The target was a glyoxalase from Hymenobacter, or possibly one domain of that protein.

Target sequence: MFFKSFSFLQPTLMPVTNSSTARDTALLAMRPLIEGVPAYETPQTVADFLHHTLRPLLKLQNMPLLLTLTDYVHDHHIPLAQRSSTEQQRLLTDLLARNVKLRYTLVGLIAGLFTAAETAFYRQHRPELNRRLIEMATHRLLDQLPALHQ

The binder was a 67-residue minibinder with three helices.

Starting sequence: MELSKEEIRALFKEAADKVVEYIRNAPGMSPEGFEAGAQEIYEEAYQKLKPHGITKDDLYSFLRNGD

Predicted complex (target, then binder):
């Protein structure tokens, strides 16, 4: 009976519990469908991760990302509204490239929603995936510049 | 000594321009480093504006809105 669980097959690999499996199912169920993106598969390459994991999560988290940036801009009195669209794009790009607190907050909003397998992949490619995540988030946020003035 | 309306507006614009320049050129910002540097810019501008009845809220409103 004691080894009857046989989930023991890889006991050191069983950090993923039933609770973790249920969490992963719920996380995947929350994600929007992206036209032209195939059904979810465990990522094998960075490109797979960008398209199958990051794009859906950036879309899911669109409002939290926008509100986080909006609150930061407001709370720190960043002079965004008085600039042209081109200057606003450059200013936000510079801010998101250089502000460590803001960058890690945005990364956390996305990475906190990874499945266990996605977390494992992310940890093996962290510097590149953080860079790409911020690039993709920046592009998404720049497309919504008028909303940042609310 | 009293500043004209246009001189007050120039001080507001100076503060905004300094913040933009700071963001553009500040290398490797730590969370503490960015906020401290921005706060210094705001405080410097406020000290010039305070004798003329301008509040920090007036400065911050201009920085956000350009008014």
């Amino acid at each position: 009976m004691f080894f009857k669980s046989f989930s023991f097959l890889q006991p050191t690999l069983m950090p993923v519990t039933n609770s973790s499996t249920a969490r992963d199912t719920a996380l995947l169920a929350m994600r929007p469908l992206i036209e032209g993106v195939p059904a979810y598969e465990t990522p094998q390459t960075v490109a797979d991760f960008l398209h199958h994991t990051l794009r859906p999560l950036l879309k899911l988290q669109n409002m939290p990302l926008l509100l986080t940036l909006t609150d930061y801009v407001h709370d720190h009195h960043i002079p965004l509204a008085q600039r042209s669209s081109t200057e606003q794009q450059r200013l936000l790009t510079d801010l998101l490239a250089r502000n460590v607190k803001l960058r890690y907050t945005l990364v956390g909003l996305i990475a906190g929603l990874f499945t266990a397998a996605e977390t494992a992949f992310y940890r093996q490619h962290r510097p590149e995936l953080n860079r790409r995540l911020i690039e993709m988030a920046t592009h998404r946020l720049l497309d919504q510049l008028p909303a940042l003035h609310q | 000594m009293e500043l004209s309306k246009e001189e007050i507006r120039a001080l507001f614009k100076e503060a905004a321009d300094k913040v933009v320049e700071y963001i553009r050129n500040a290398p490797g910002m730590s969370p503490e480093g960015f906020e401290a540097g921005a706060q210094e810019i705001y405080e410097e501008a406020y000290q010039k504006l305070k004798p003329h009845g301008i509040t920090k809220d007036d400065l911050y409103s201009f920085l956000r809105n350009g008014d």

The site comprised two helical stretches of the target and their adjoining loops. One stretch carried Y72, H74 and H76 and led into a loop running from H77 to R83. The other presented hydrophobic L91 and L95 among charged R90, D94 and R98, with V100 and K101 just beyond. Below, residues numbered above 67 always belong to the target, and the rest to the binder.

All structures and changes in binding were computed from a model, and none was measured. Each mutant was made from, and compared with, the best design so far, called the template.

## Mutant 1: Y42M and L63Y

Binder Y42, on helix 2, hydrogen-bonded to the backbone of target H76 and H77. Both it and L63, on helix 3, rested against H77. The double mutant ranked far worse, and the starting design remained the template. The model could not place the mutant reliably. Methionine lacks tyrosine's hydroxyl, and a tyrosine at 63 might have crowded the target loop, but the two effects could not be separated.

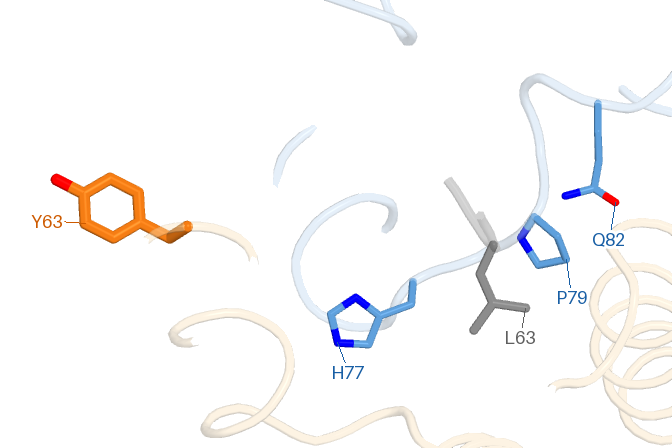
L63Y laid onto the template's pose near H77, P79 and Q82, with the old side chain gray, the new one orange and target residues blue. Here and below, any dashes link polar atoms that lie close in one sampled model; only those that persist from model to model count as bonds in the text.

## Mutant 2: A26S

A26, in the loop after the binder's first helix, made a backbone hydrogen bond to target R98. Serine left the ranking about the same and was not kept. It only grazed R98, and binder F34 lost contact with L95, apparently at little cost.

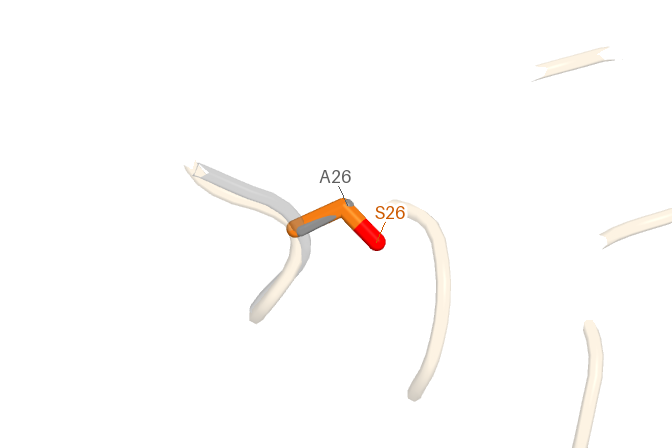
A26S, with no target residue close enough to be drawn.

## Mutant 3: A38L

A38, on binder helix 2, had no consistent contact with the target. Leucine was strongly favored by the calculation, and this mutant became the template. L38 lay against target H76, while binder A16 gained a backbone hydrogen bond to R83. The longer hydrophobic side chain probably filled space beside the histidine ring that alanine's methyl group could not reach.

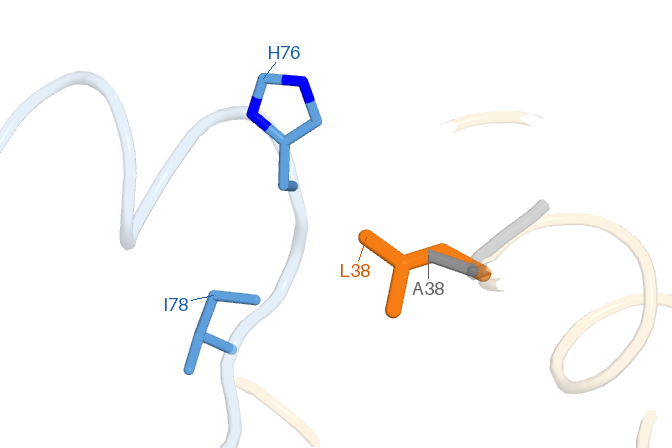
A38L beside target H76 and I78.

## Mutant 4: A26S

In the L38 template, binder A26 still made its backbone hydrogen bond to R98. The change to serine was computed to be roughly neutral, so alanine stayed. S26 kept only a glancing contact with R98, suggesting that its hydroxyl found no useful partner.

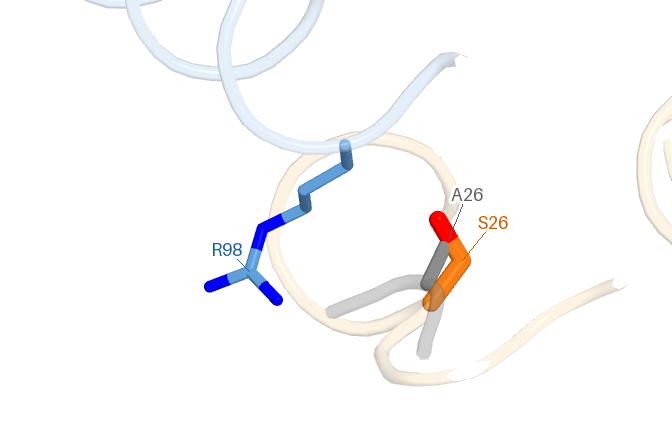
A26S near target R98.

## Mutant 5: E35I

E35, on binder helix 2, lay against target H76, hydrogen-bonded to it and formed a salt bridge with K101. The calculation strongly disfavored isoleucine, and the template was unchanged. No dependable binding arrangement emerged. A hydrocarbon side chain can neither accept a hydrogen bond nor pair with lysine's positive charge, which plausibly explained the result.

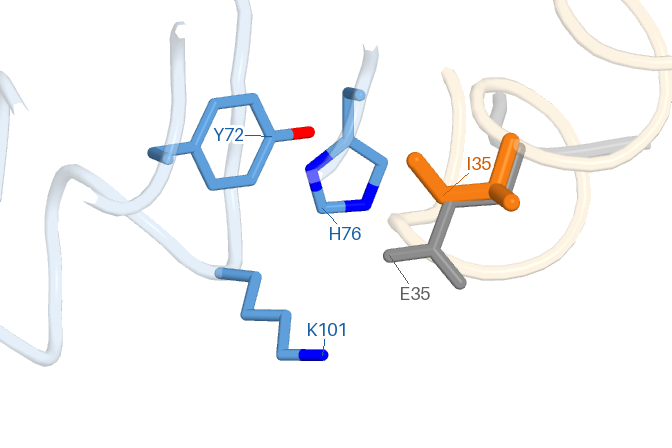
E35I laid onto the template's pose, with target Y72, H76 and K101.

## Mutant 6: R64F

R64, on binder helix 3, touched target H74 and H77 and hydrogen-bonded to the latter. With phenylalanine the design ranked worse and was set aside. The ring contacted V73 and H74 but no longer engaged H77. Elsewhere, binder G66 gained a backbone hydrogen bond to Q82, and A16 lost its bond to R83. The new contacts seemingly did not repay the lost polar ones.

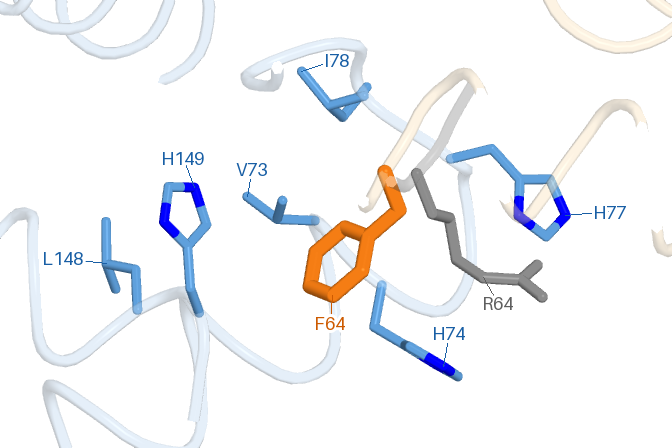
R64F among target V73, H74, H77 and I78.

## Mutant 7: R24Y and F62Y

R24, on binder helix 1, lay against like-charged R90, formed a salt bridge with D94 and made a backbone hydrogen bond to R98. F62, on helix 3, just brushed Q82. Together the mutations were computed to be unfavorable, and neither was kept. Y24 touched R90 and L91 and retained the backbone bond, while Y62 stayed at the margin. Losing the salt bridge may have mattered, although the pairing left the cause open.

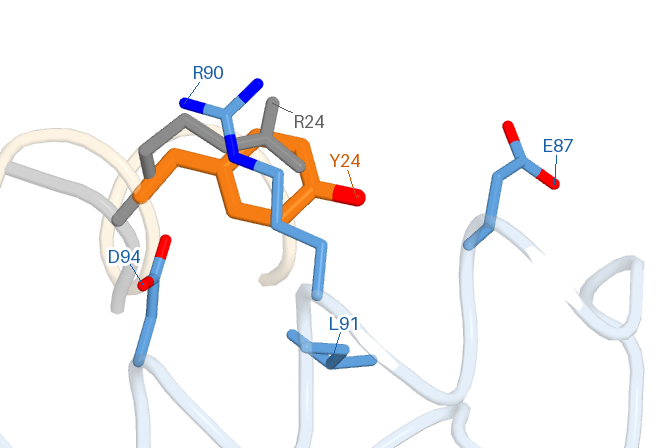
R24Y with target E87, R90, L91 and D94.

## Mutant 8: R24Q

Here binder R24 was changed alone, removing the positive charge that sat near both R90 and D94. This mutant ranked worse, so arginine remained. Q24 made only faint contact with R90, D94 and R98, and binder A16 lost its bond to R83. Arginine's reach and its attraction to D94 probably outweighed repulsion from R90. A nearby like charge is therefore best judged alongside a residue's other contacts.

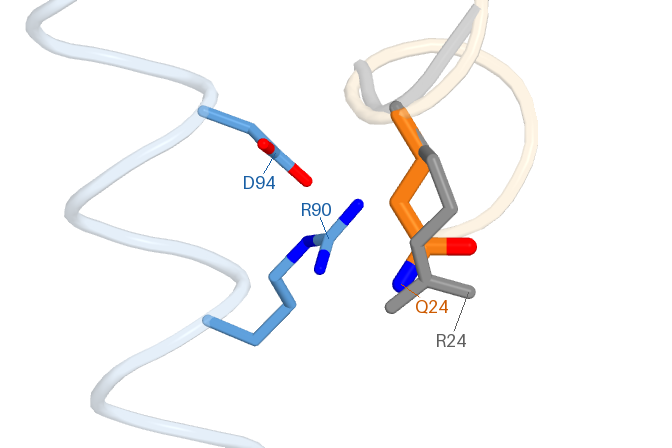
R24Q near target R90 and D94.

## Mutant 9: Y42Q

Binder Y42 leaned on target H77 and hydrogen-bonded to the backbone of H76 and H77. Glutamine made little difference to the ranking and was not adopted. Q42 reproduced those interactions, with some contacts shifting elsewhere. Its amide can donate hydrogen bonds, as tyrosine's hydroxyl can, so reaching the target backbone with a polar group seemed more important than having a ring.

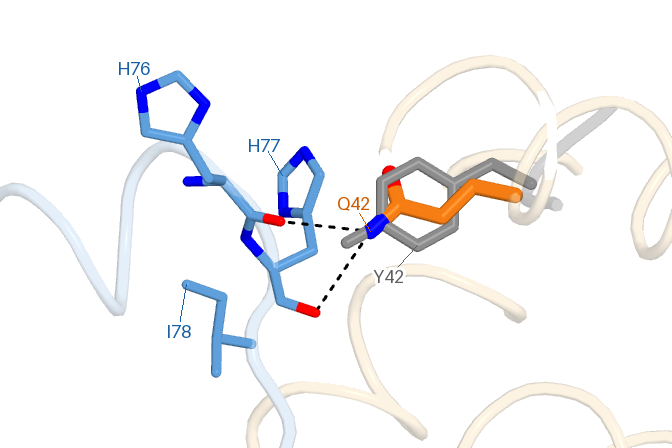
Y42Q alongside target H76, H77 and I78.

## Mutant 10: I23Y and A26W

I23, on binder helix 1, nestled among target I78, L91, D94 and L95, while A26 made its backbone bond to R98. The pair was computed to be highly unfavorable and was dropped. Its predicted placement was too uncertain to assign contacts. Tyrosine may have been too large for the mostly hydrophobic recess around I23, but the bulky tryptophan could also have been responsible.

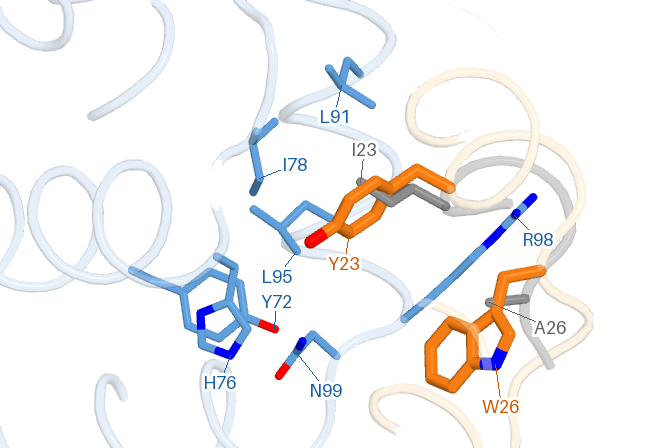
I23Y and A26W with target residues including I78, L91, L95 and R98.

## Mutant 11: P27E

P27, in the binder loop between helices 1 and 2, scarcely reached target R98. Glutamate ranked better and joined L38 in the template. E27 settled against R98, and binder Y42 gained contact with H76. A negative side chain suits an arginine neighbor, although no salt bridge was seen in the model. Removing proline's rigid ring may also have let the loop adjust.

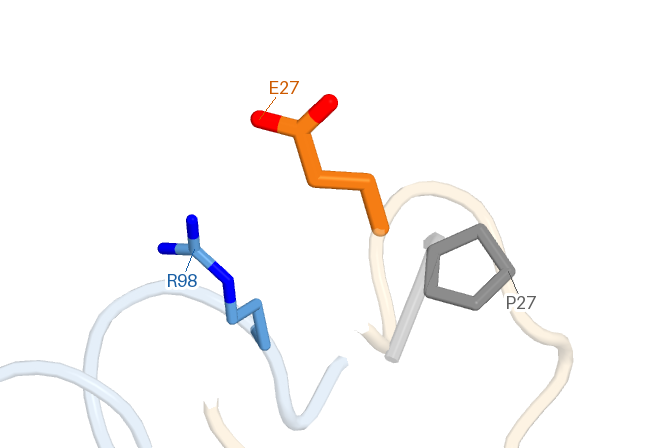
P27E next to target R98.

## Mutant 12: R9K and R64E

R9, on binder helix 1, skimmed target Q82, while R64 contacted H74 and H77 and hydrogen-bonded to H77. The calculation showed no real preference, and the template stood. K9 had no lasting contact, whereas E64 hydrogen-bonded to both histidines and still touched H77. Histidine can donate or accept hydrogen bonds, which may explain why a charge reversal was tolerated in this pair when phenylalanine at 64 had been disfavored.

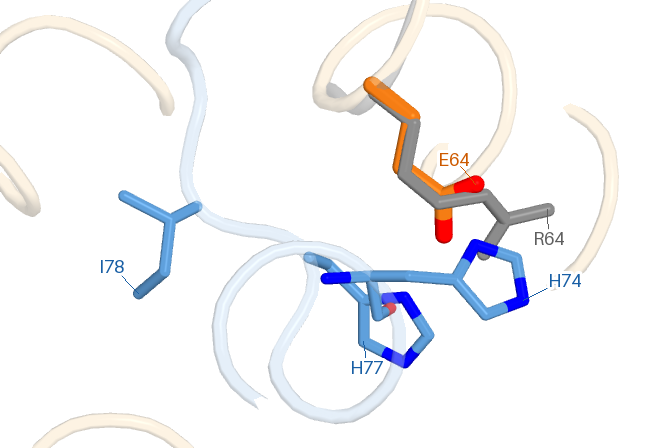
R64E with target H74, H77 and I78.

## Mutant 13: Y60L

Y60, on binder helix 3, was another residue resting on target H77. The leucine mutant ranked about level with the template and was not carried forward. L60 maintained the contact, while binder R64 gained hydrogen bonds to H74 and Y42 stopped pressing against H76. A nonpolar surface seemed sufficient at position 60.

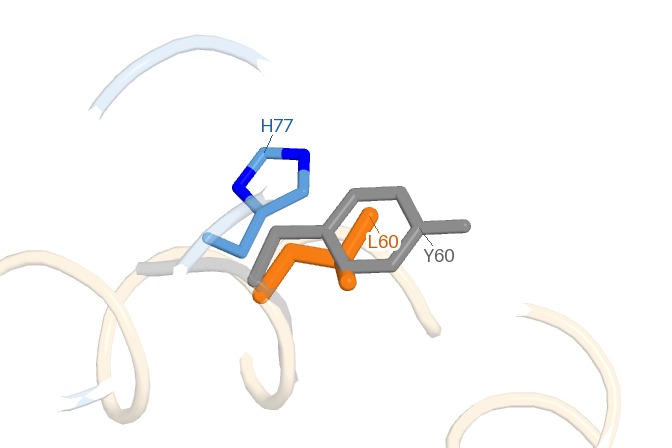
Y60L beside target H77.

## Mutant 14: V19Y

V19, on binder helix 1, sat against target P79. Tyrosine was heavily disfavored by the calculation, so valine stayed. Y19 reached both H77 and P79, but binder Y42 lost its contact with H76 and its hydrogen bonds to the target backbone. The large ring probably displaced Y42, gaining a contact at the expense of more valuable ones.

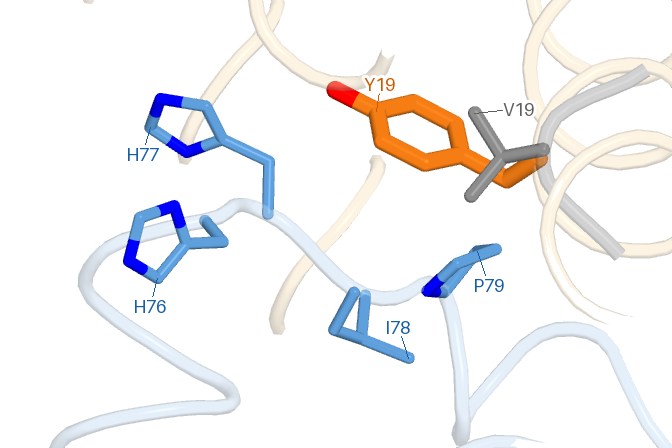
V19Y near target H76, H77, I78 and P79.

## Mutant 15: A26W and P31Y

In this template, binder A26 only brushed R98, and P31, on helix 2, lay against V100 and K101. The double mutant ranked far worse and was discarded. Yet W26 contacted R98 and made a backbone hydrogen bond to it, and Y31 kept proline's partners. The contacts did not explain the result, and neither mutation could be singled out.

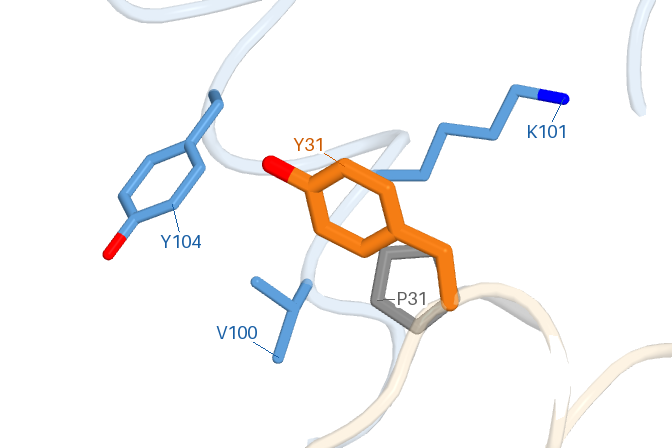
P31Y with target V100, K101 and Y104.

## Mutant 16: L63H

Binder L63 offered a nonpolar surface to target H77. Histidine in its place was computed to be very unfavorable, and leucine was retained. The model found no trustworthy arrangement for the complex. As with tyrosine in mutant 1, a flat, more polar ring may have fitted poorly where leucine had sat.

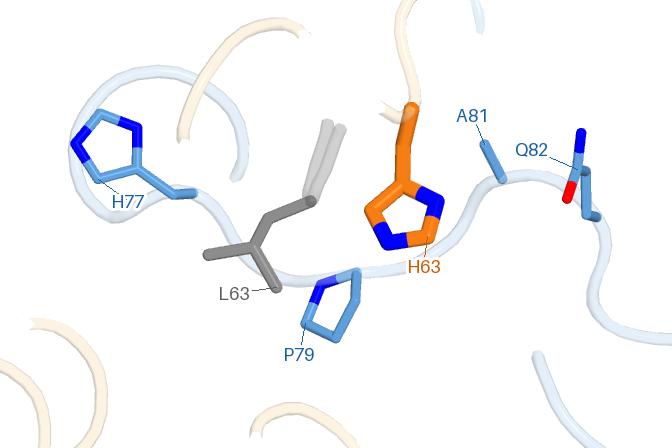
L63H laid onto the template's pose, near target H77, P79, A81 and Q82.

## Mutant 17: R9S

Binder R9 lay at the edge of the interface, just within reach of Q82. Shortening it to serine left the ranking essentially unchanged, and the template kept arginine. S9 made no persistent target contact, consistent with a position that contributed little to predicted binding.

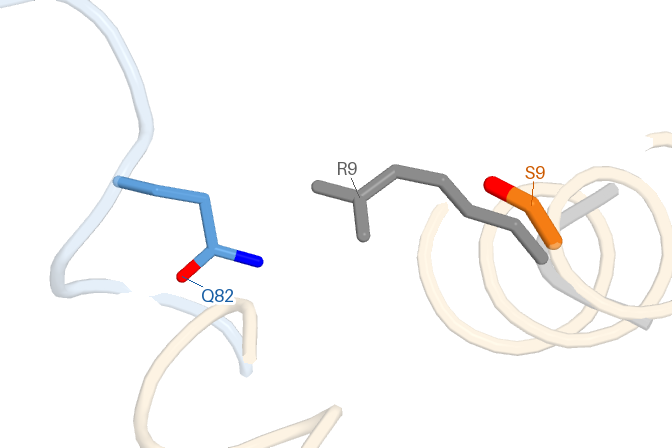
R9S near target Q82.

## Mutant 18: E35F

Phenylalanine replaced the binder glutamate that hydrogen-bonded to H76 and paired with K101. The mutant ranked far worse, leaving E35 in place. Its position on the target could not be predicted with confidence. With both an aliphatic and an aromatic replacement strongly disfavored, the carboxylate's polar interactions were the likely requirement.

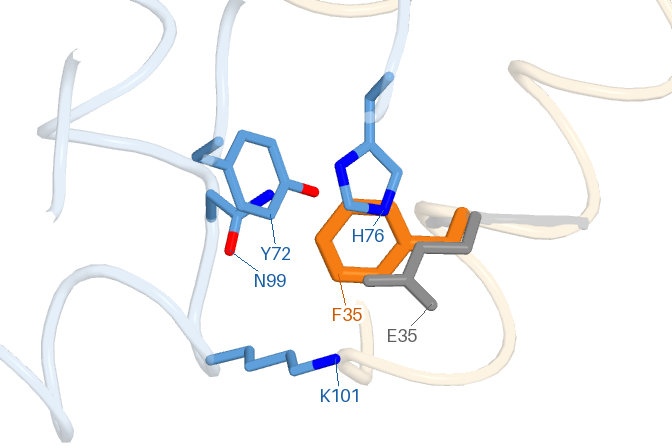
E35F laid onto the template's pose, with target Y72, H76, N99 and K101.

## Mutant 19: Y22L and A26S

Y22, on binder helix 1, had no regular target contact, and A26 only grazed R98. The calculation favored the pair, which entered the template. L22 likewise made no regular contact and S26 remained marginal, while binder R24 eased away from R90 and D94, and F34 from L95. These contacts did not account for the gain. The earlier neutrality of A26S pointed toward Y22L, perhaps acting within the binder, but those templates lacked E27 and Y22L was never tested alone.

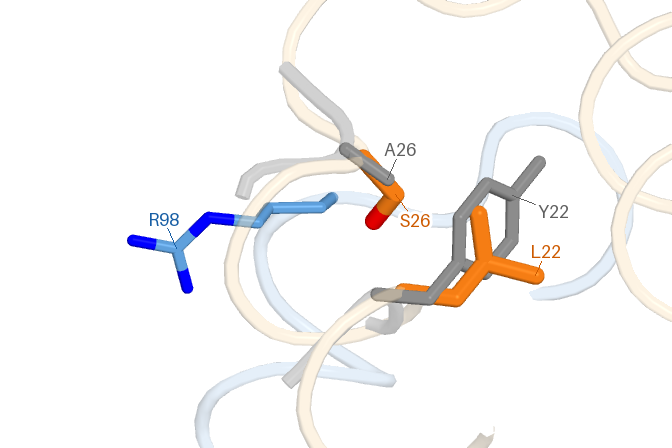
A26S and Y22L, with target R98.

## The best design and what the target favored

Mutant 19 was the best design overall. It carried Y22L, A26S, P27E and A38L, ranked far better than the start and had a confidently predicted interface.

Final sequence: MELSKEEIRALFKEAADKVVELIRNSEGMSPEGFEAGLQEIYEEAYQKLKPHGITKDDLYSFLRNGD

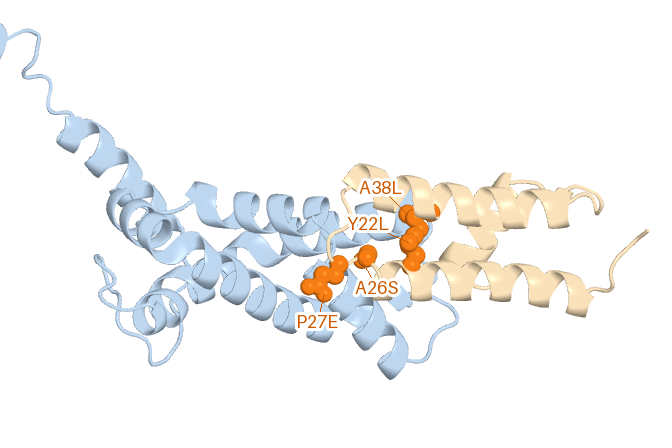
The whole final complex, with the target pale blue, the binder pale orange and side chains that differ from the start as orange spheres.

The predictions favored a binder that surrounded target H76 and H77 with both nonpolar and polar groups. Leucine at binder position 38 gave the largest gain, and glutamate at 35 linked H76 with K101. Position 42 accepted tyrosine or glutamine, each hydrogen-bonding to the target backbone. On helix 3, the preferences were tyrosine or leucine at 60, leucine at 63 and, apparently, a hydrogen-bonding side chain of either charge at 64.

Along binder helix 1, compact hydrophobic A16, V19, V20 and I23 covered target I78, P79, L91 and L95, and D17 paired with R83, although only V19 among these was varied alone. Arginine was preferred at 24, and glutamate over proline at 27, beside target R98. Position 9 mattered little.

The predictions disfavored hydrophobic replacements at 35, tyrosine at 19, histidine at 63, phenylalanine at 64 and glutamine at 24. Large aromatics at 23, 26 and 31 were also disfavored, though tested only in pairs. Added bulk was favored where a small residue fell short of the target, as at 38, and was costly where it appeared to disrupt a neighbor's hydrogen bonds, as at 19.